Side-chain replacements in a minibinder against an Opitutus terrae response regulator

The target is a response regulator receiver protein from Opitutus terrae.

Target sequence: MKPAQPAPAAETQKSAVLLIDDEKPLLDVFTTALEPFYEVTTATSAREAEFILHKKAFKVVVADHLMPGGNGMNFLVRAREEYPHMQRILVTGYMKPEMLMRSVNEAALFRYLLKPVSLPELLKVIQEAVKVHDTAAAATR

Starting binder sequence: MSEEELKKLYREIVEKMIKIYEKLKRKNKDAKEYQYAFEKYAKESKKSPDSGKITILFVILMSIAQENNDDFREEIRELYREFQEIEERKQ

Folding the sequences together gives this model.
């Protein structure tokens, strides 16, 4: 008899995703769309996100660029240094040329998404990011 | 700007989103779940508009436009930029 039960393992084996945005209604909509597939944690500031990251590992982080108390791009640049395997996604209302250069050269973003973000696109991008994370993790072991 | 002026501008944004939605609805028959959500929240937003409700409407509307219809996606982004300008002015 195999004691393993795949359905309950989804709760404990769901890929962990961190969402950072100061717009609570947006976080609620994203969380509702993602929770069937992912273990979702939310933060409303870069500071809160930093506390969370010290306590728990995530495969993917999705950060809004404009946040109180911190710039989302700057947060993701630091996250690259401290959590190099965590895939970084930036959400922004506008992407200036200087930010585009930083997204590649400093943050090594997996992707950026322009607001307003469609839910199907968000789901697809996160799924792709998790695959990249899992493939990279397997290669380094 | 006054609260009354802000609500008027928000309602104009909602009305423009509804116009885009009606064009999308005729072309995108597979997004029924999002269509129901849009109609419900658009009705609420017309009665009592606020920044959060309009943000949610944009996410729903862009979700309806997902099948690579570039004309509608860019039209939605242009309207979103208009909404961002309103948000900047209220500060």
């Amino acid at each position: 008899m195999k004691p393993a039960q795949p359905a309950p393992a989804a709760e404990t084996q769901k890929s962990a995703v961190l969402l950072i945005d100061d717009e609570k209604p947006l976080l609620d909509v994203f969380t509702t769309a993602l929770e069937p597939f992912y273990e979702v944690t939310t933060a409303t500031s870069a500071r809160e996100a930093e506390f969370i990251l010290h306590k728990k590992a995530f495969k993917v982080v999705v950060a809004d660029h404009l946040m109180p108390g911190g710039n989302g791009m700057n947060f993701l640049v630091r996250a690259r240094e401290e959590y190099p395997h965590m895939q970084r996604i930036l959400v922004t209302g506008y992407m200036k040329p200087e930010m585009l250069m930083r997204s590649v050269n400093e943050a090594a973003l997996f992707r950026y998404l322009l607001k307003p973000v469609s839910l199907p696109e968000l789901l697809k991008v996160i799924q792709e990011a998790v695959k990249v994370h899992d493939t990279a993790a397997a290669a380094t072991r | 700007m006054s609260e009354e002026e802000l609500k008027k501008l928000y309602r104009e944004i909602v009305e423009k989103m509804i116009k885009i939605y009606e064009k999308l609805k005729r072309k995108n028959k597979d997004a029924k779940e999002y269509q129901y959500a849009f109609e419900k929240y658009a009705k609420e937003s017309k009665k009592s508009p606020d920044s959060g409700k309009i943000t949610i409407l944009f996410v729903i509307l862009m979700s309806i436009a997902q099948e690579n219809n570039d004309d509608f996606r860019e039209e939605i982004r242009e309207l979103y930029r208009e909404f961002q300008e309103i948000e900047e002015r209220k500060q």

All structures and effects on binding are computed predictions, and none has been tested by experiment.

The first design is Y34F+F58M+Y80M; relative to the starting binder, predicted binding deteriorates sharply. Beforehand, binder Tyr34 in helix 2 rests against target Leu119 and Pro120, Phe58 in helix 3 against target Pro116, and Tyr80 in helix 4 against target Lys115 and Pro116. The variant cannot be placed reliably on the target. Aromatic rings pack well against proline, so their loss around Pro116 may matter, although the missing hydroxyl at position 34 could also contribute. The starting binder remains the incumbent, the best design so far.

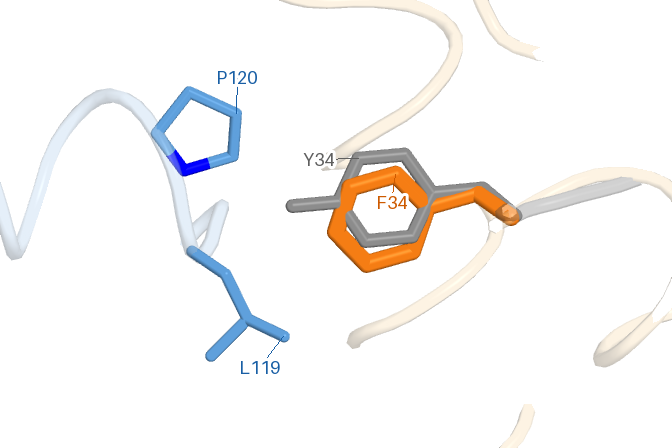
Y34F overlaid on the earlier pose beside target Leu119 and Pro120, with the old side chain gray, the new one orange and target residues blue. Only one of the repeated predictions is pictured each time, with dashes for its possible hydrogen bonds; some don't hold up in repeat predictions, and the text doesn't count them.

The K53Y replacement enhances predicted affinity for the target and is carried forward. Neither lysine nor tyrosine at this position in binder helix 3 makes a persistent target contact here, so the contacts do not explain the gain.

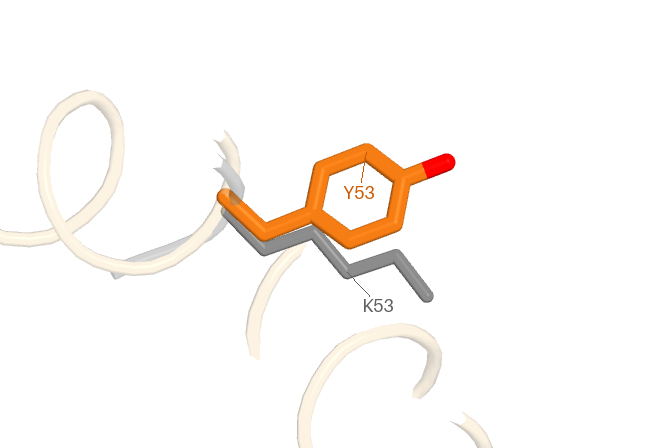
K53Y, with no target residue near enough to be drawn.

E44K+I56V+E67G, applied to the incumbent, yields a binder predicted to be tighter, and all three replacements are kept. Binder positions 44, in helix 2, and 67, in a loop, have no lasting target contact before or after. In helix 3, Ile56 lies against target Pro25 and Val29, and the shorter valine meets Leu26 as well. Binder Tyr41 also gains target Val29, and binder Val59 gains target Leu26. This suggests a closer seating of the binder, but no single replacement can be credited.

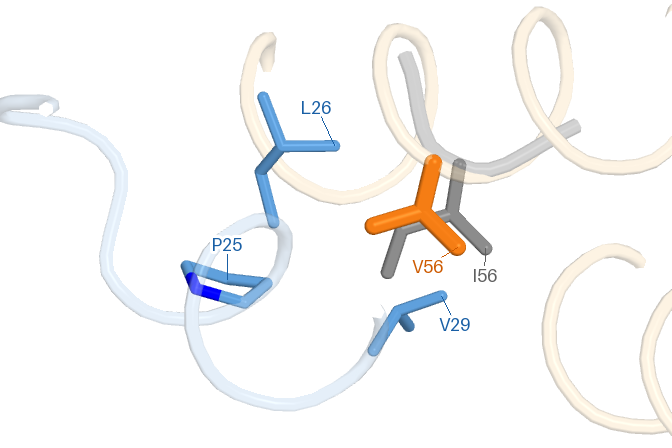
I56V with target Pro25, Leu26 and Val29.

In this binder, Y34V+V59A+S63T+Q84K greatly reduces modeled binding, and the incumbent stands. In helix 3, binder Val59 had fitted against target Leu26, Phe30 and Leu119, while Ser63 touched target Ser118 and hydrogen-bonded to the Leu119 backbone. Gln84, in helix 4, only grazed target Gly93. No dependable complex emerges. Shrinking Tyr34 and Val59 plausibly uncovers the hydrophobic surface around target Leu119, and the added methyl of Thr63 may crowd the backbone hydrogen bond.

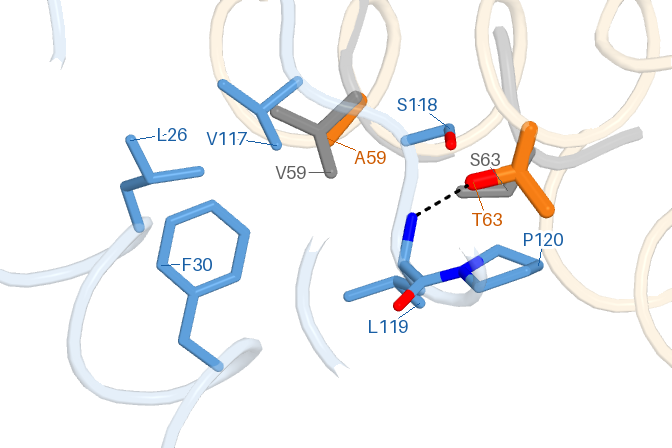
V59A and S63T with target Leu26, Phe30 and Val117 through Pro120.

With Y53D+V56A+F58W+V59T, all in helix 3, the computed affinity falls steeply, and the design is dropped. Binder Tyr53, which in the incumbent now leans on target Pro25, becomes an aspartate that hardly reaches it. Ala56 keeps target Pro25 but loses Leu26 and Val29, Trp58 still meets target Pro116, and Thr59 keeps target Leu26 and Leu119 but loses Phe30. New contacts of binder Tyr41, Ile60 and Ser63 with target Pro25, Val29 and Leu119, respectively, do not compensate. Placing the hydroxyl of Thr59 among hydrophobic side chains is a plausible cost, though it is not isolated.

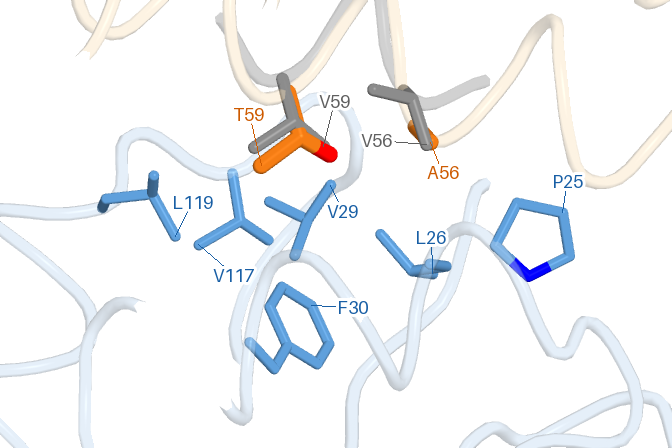
V59T and V56A with target Pro25, Leu26, Val29, Phe30, Val117 and Leu119.

The next design is Y53E+V56Y+F58Y; relative to the incumbent, predicted binding deteriorates severely, and nothing is retained. Binder Tyr53 and Val56 had covered the region around target Pro25, and Phe58 had covered target Pro116, whereas the variant has no trustworthy placement. A bulky tyrosine at 56 may hold helix 3 off the target, but the charge at 53 and the hydroxyl at 58 are also candidates.

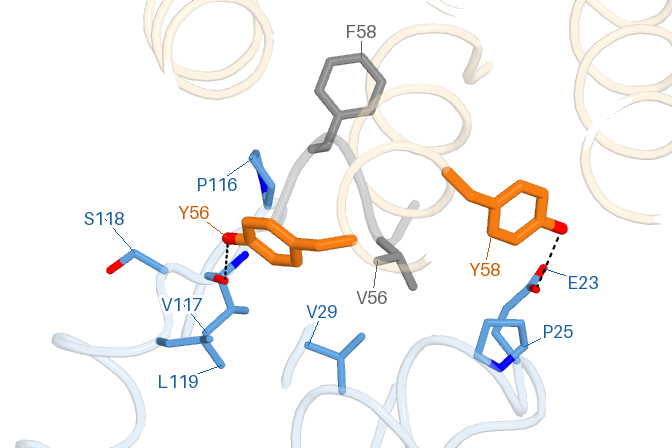
V56Y and F58Y with target Glu23, Pro25, Val29 and Pro116 through Leu119.

The G52R+F58M+S63I+Q84S combination strongly reduces expected affinity and is set aside. Binder Gly52, in helix 3, had skimmed target Glu23 and Pro25, where arginine may lack room. Isoleucine at 63 has no hydroxyl to offer the target Leu119 backbone, Met58 removes the ring beside target Pro116, and Ser84 shortens a side chain that just reached target Gly93. The modeled arrangement is too uncertain to separate these possibilities.

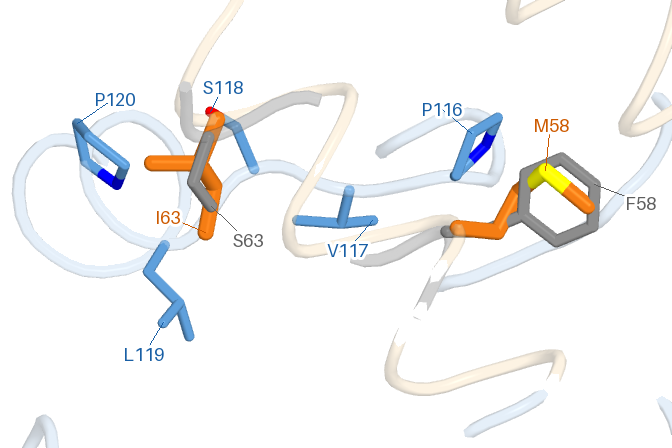
S63I and F58M overlaid on the earlier pose, with target Pro116 through Pro120.

Y34N, applied to the incumbent, yields a far looser binder in the prediction and is not kept. The binder ring that lay against target Leu119 and Pro120 gives way to a short polar amide, and the complex is no longer well defined. Since this replacement stands alone, the loss belongs to position 34, which appears to need a large side chain with a broad nonpolar face.

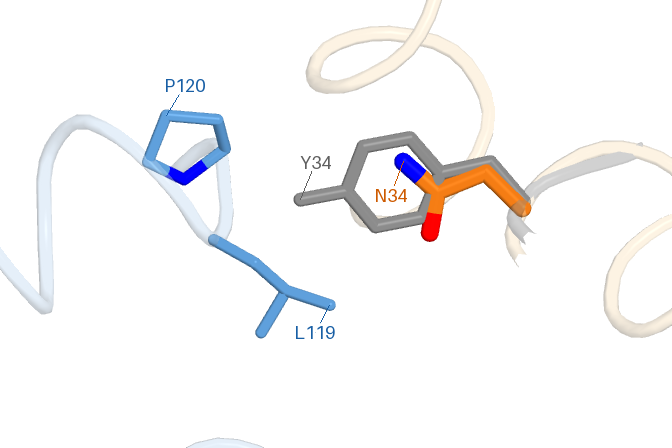
Y34N overlaid on the earlier pose, with target Leu119 and Pro120.

In this binder, V56A boosts predicted binding and gives the new incumbent. Binder Val56 touched target Pro25, Leu26 and Val29, while alanine touches only Pro25. Binder Ile60 now reaches target Val29, and Ser63 shifts its packing from target Ser118 to Leu119. A smaller side chain may let the helix settle so that its neighbors fit better. The earlier loss with Y53D+V56A+F58W+V59T therefore probably arose from the other replacements or from their combination.

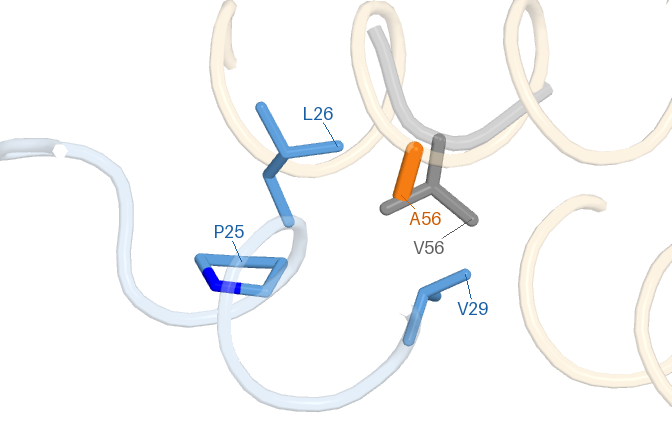
V56A with target Pro25, Leu26 and Val29.

With Y34M+T55R+A56L+S63K, the modeled affinity falls far below that of the incumbent, which is retained. Binder Thr55, in helix 3, had hydrogen-bonded to target Glu23 and touched Leu26, Ala56 had met target Pro25, and Tyr34 and Ser63 had engaged target Leu119. The variant finds no convincing position. Although arginine could in principle pair with Glu23, enlarging several small residues on one helical face probably obstructs close approach, and the Tyr34 ring is lost too.

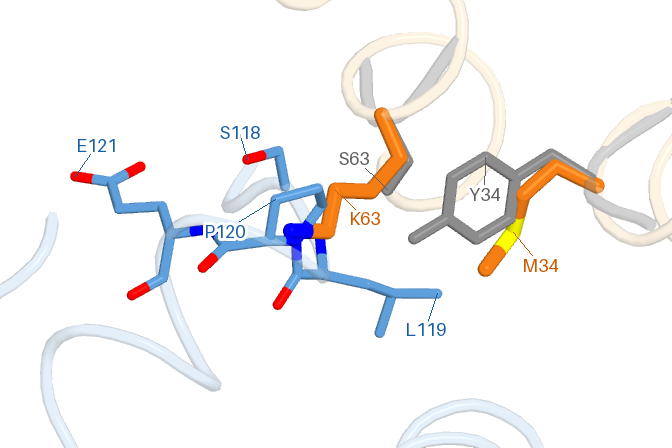
S63K and Y34M overlaid on the earlier pose, with target Ser118 through Glu121.

The next design is Y34L+Y53F+I76L+Q84R; relative to the incumbent, computed binding deteriorates, and it is not adopted. Binder Phe53 preserves the contact with target Pro25, but Leu34 loses target Pro120 and only brushes Leu119. In helix 4, Leu76 gives up a marginal contact with target Pro116, and Arg84 trades a hydrogen bond to the target Gly93 backbone for glancing contact with Gly93 and Tyr94. Thinner packing at 34 would fit the Y34N result, without being established as the cause.

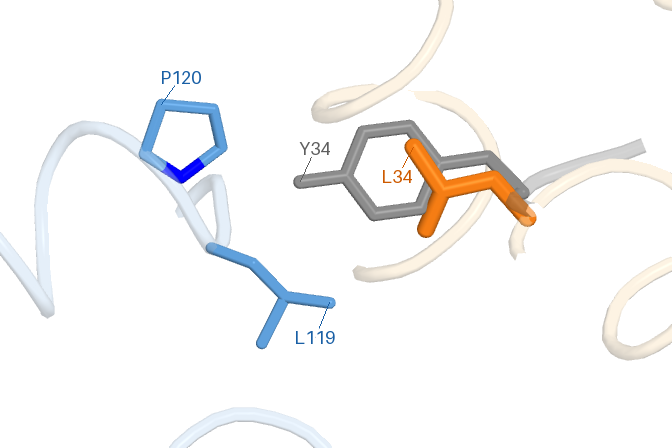
Y34L with target Leu119 and Pro120.

The A31I+S45A+S48E+T55S combination enhances predicted affinity and becomes the incumbent. Binder loop positions 31 and 48 and helix 2 position 45 form no stable target contact in either design. Ser55 keeps the hydrogen bond to target Glu23 but, lacking threonine's methyl, leaves Leu26. Binder Tyr41 gains target Pro25, while Tyr34 loses target Pro120. These contacts do not clearly account for the gain; alanine's preference for helices might help by steadying the fold.

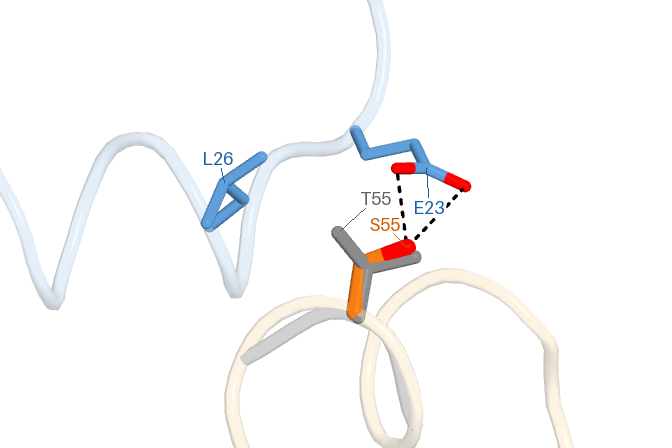
T55S with target Glu23 and Leu26.

Q84M yields a binder predicted to be roughly equivalent to the incumbent, so glutamine stays. Binder Gln84 hydrogen-bonds to the target Gly93 backbone, whereas methionine makes no sustained contact. That bond seems to contribute little, perhaps because water can satisfy the same groups.

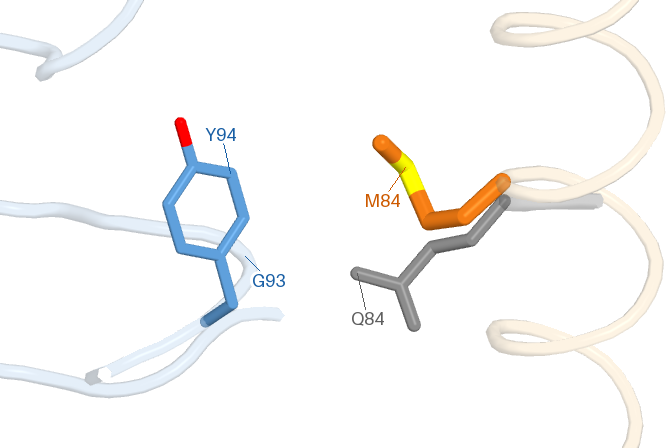
Q84M with target Gly93 and Tyr94.

In this binder, Q66Y does not appreciably alter modeled binding and is not carried forward. Gln66, in a binder loop, hydrogen-bonds to target Ser118 and lies against Pro120; tyrosine retains only the proline contact. Ring packing may offset the lost bond, or the bond may be worth little.

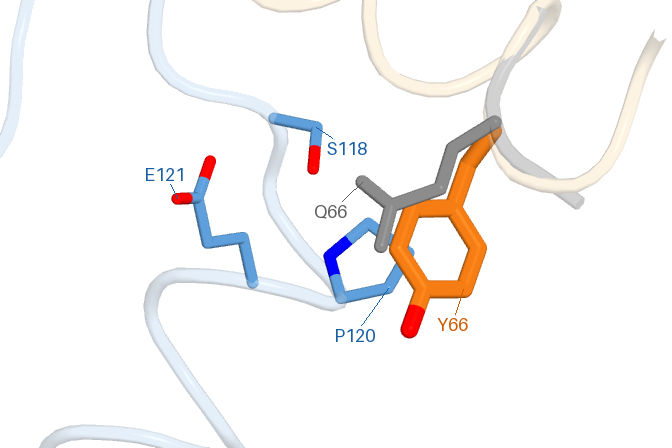
Q66Y with target Ser118, Pro120 and Glu121.

With S55E, the expected affinity stays about where it was, and serine is retained. Binder Glu55 exchanges the hydrogen bond to target Glu23 for packing against Leu26 and a salt bridge to Lys115. Meanwhile, binder Asp50 comes near the like-charged target Glu23, and Ser63 loses its packing against target Leu119. The gains and costs plausibly cancel.

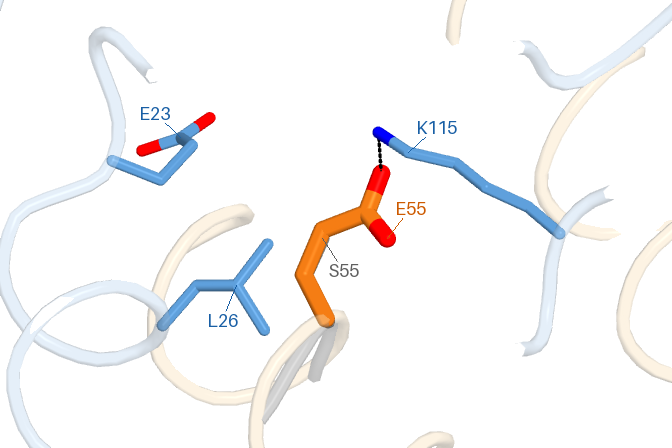
S55E with target Glu23, Leu26 and Lys115.

The next design is G52Y; relative to the incumbent, predicted binding deteriorates sharply, and glycine stays. Binder Gly52 lightly touches target Glu23, Pro25 and Leu26. Tyrosine presses against target Asp22, Glu23 and Pro25 and hydrogen-bonds to Asp22, but binder Ser51 loses its hydrogen bond to target Glu23. Despite its added contacts, the ring probably disturbs a close fit that glycine permits.

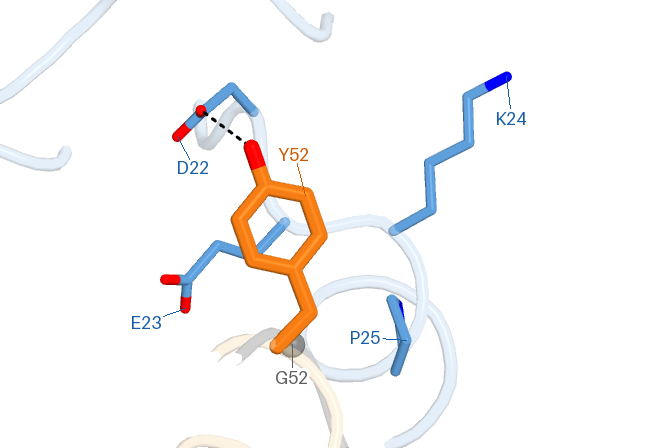
G52Y with target Asp22, Glu23, Lys24 and Pro25.

The best design overall carries A31I+E44K+S45A+S48E+K53Y+T55S+I56A+E67G. It has a confidently modeled interface and is predicted to bind far better than the starting binder.

Final binder sequence: MSEEELKKLYREIVEKMIKIYEKLKRKNKDIKEYQYAFEKYAKKAKKEPDSGYISALFVILMSIAQGNNDDFREEIRELYREFQEIEERKQ

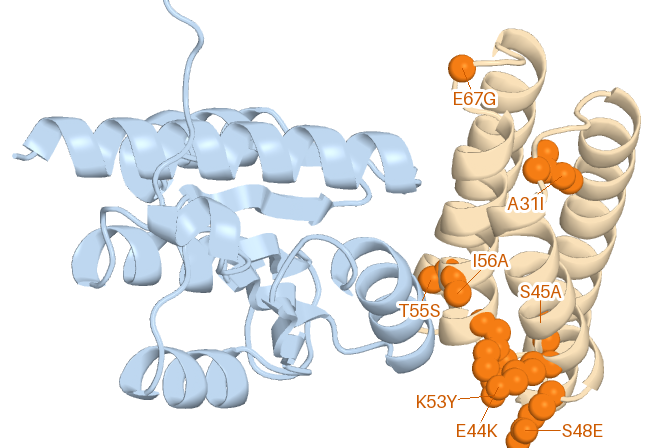
The final complex, with the target pale blue, the binder pale orange and side chains that differ from the start as orange spheres.

The predictions favor a binder that lays helix 3 closely along the target, with hydrophobic Val59 against target Leu26, Phe30 and Leu119, and Ile60 against target Val29. Small binder residues appear to suit the close approaches: glycine at 52, alanine at 56 beside target Pro25, and serine at 63 bonding to the target Leu119 backbone. Larger side chains flank them, with binder Tyr34 on target Leu119, Tyr41 and Tyr53 on target Pro25, and Phe58, Met62 and Tyr80 around target Pro116. Hydroxyls at binder positions 51 and 55 serve target Glu23, although 55, like 66 and 84, tolerates the single replacement tried.

The predictions disfavor a small polar residue at binder position 34 and bulk at 52. Less certainly, because the evidence comes from combined replacements, they also disfavor bulk at 56 or 63, a smaller or polar residue at 59, and loss of the rings at 58 and 80.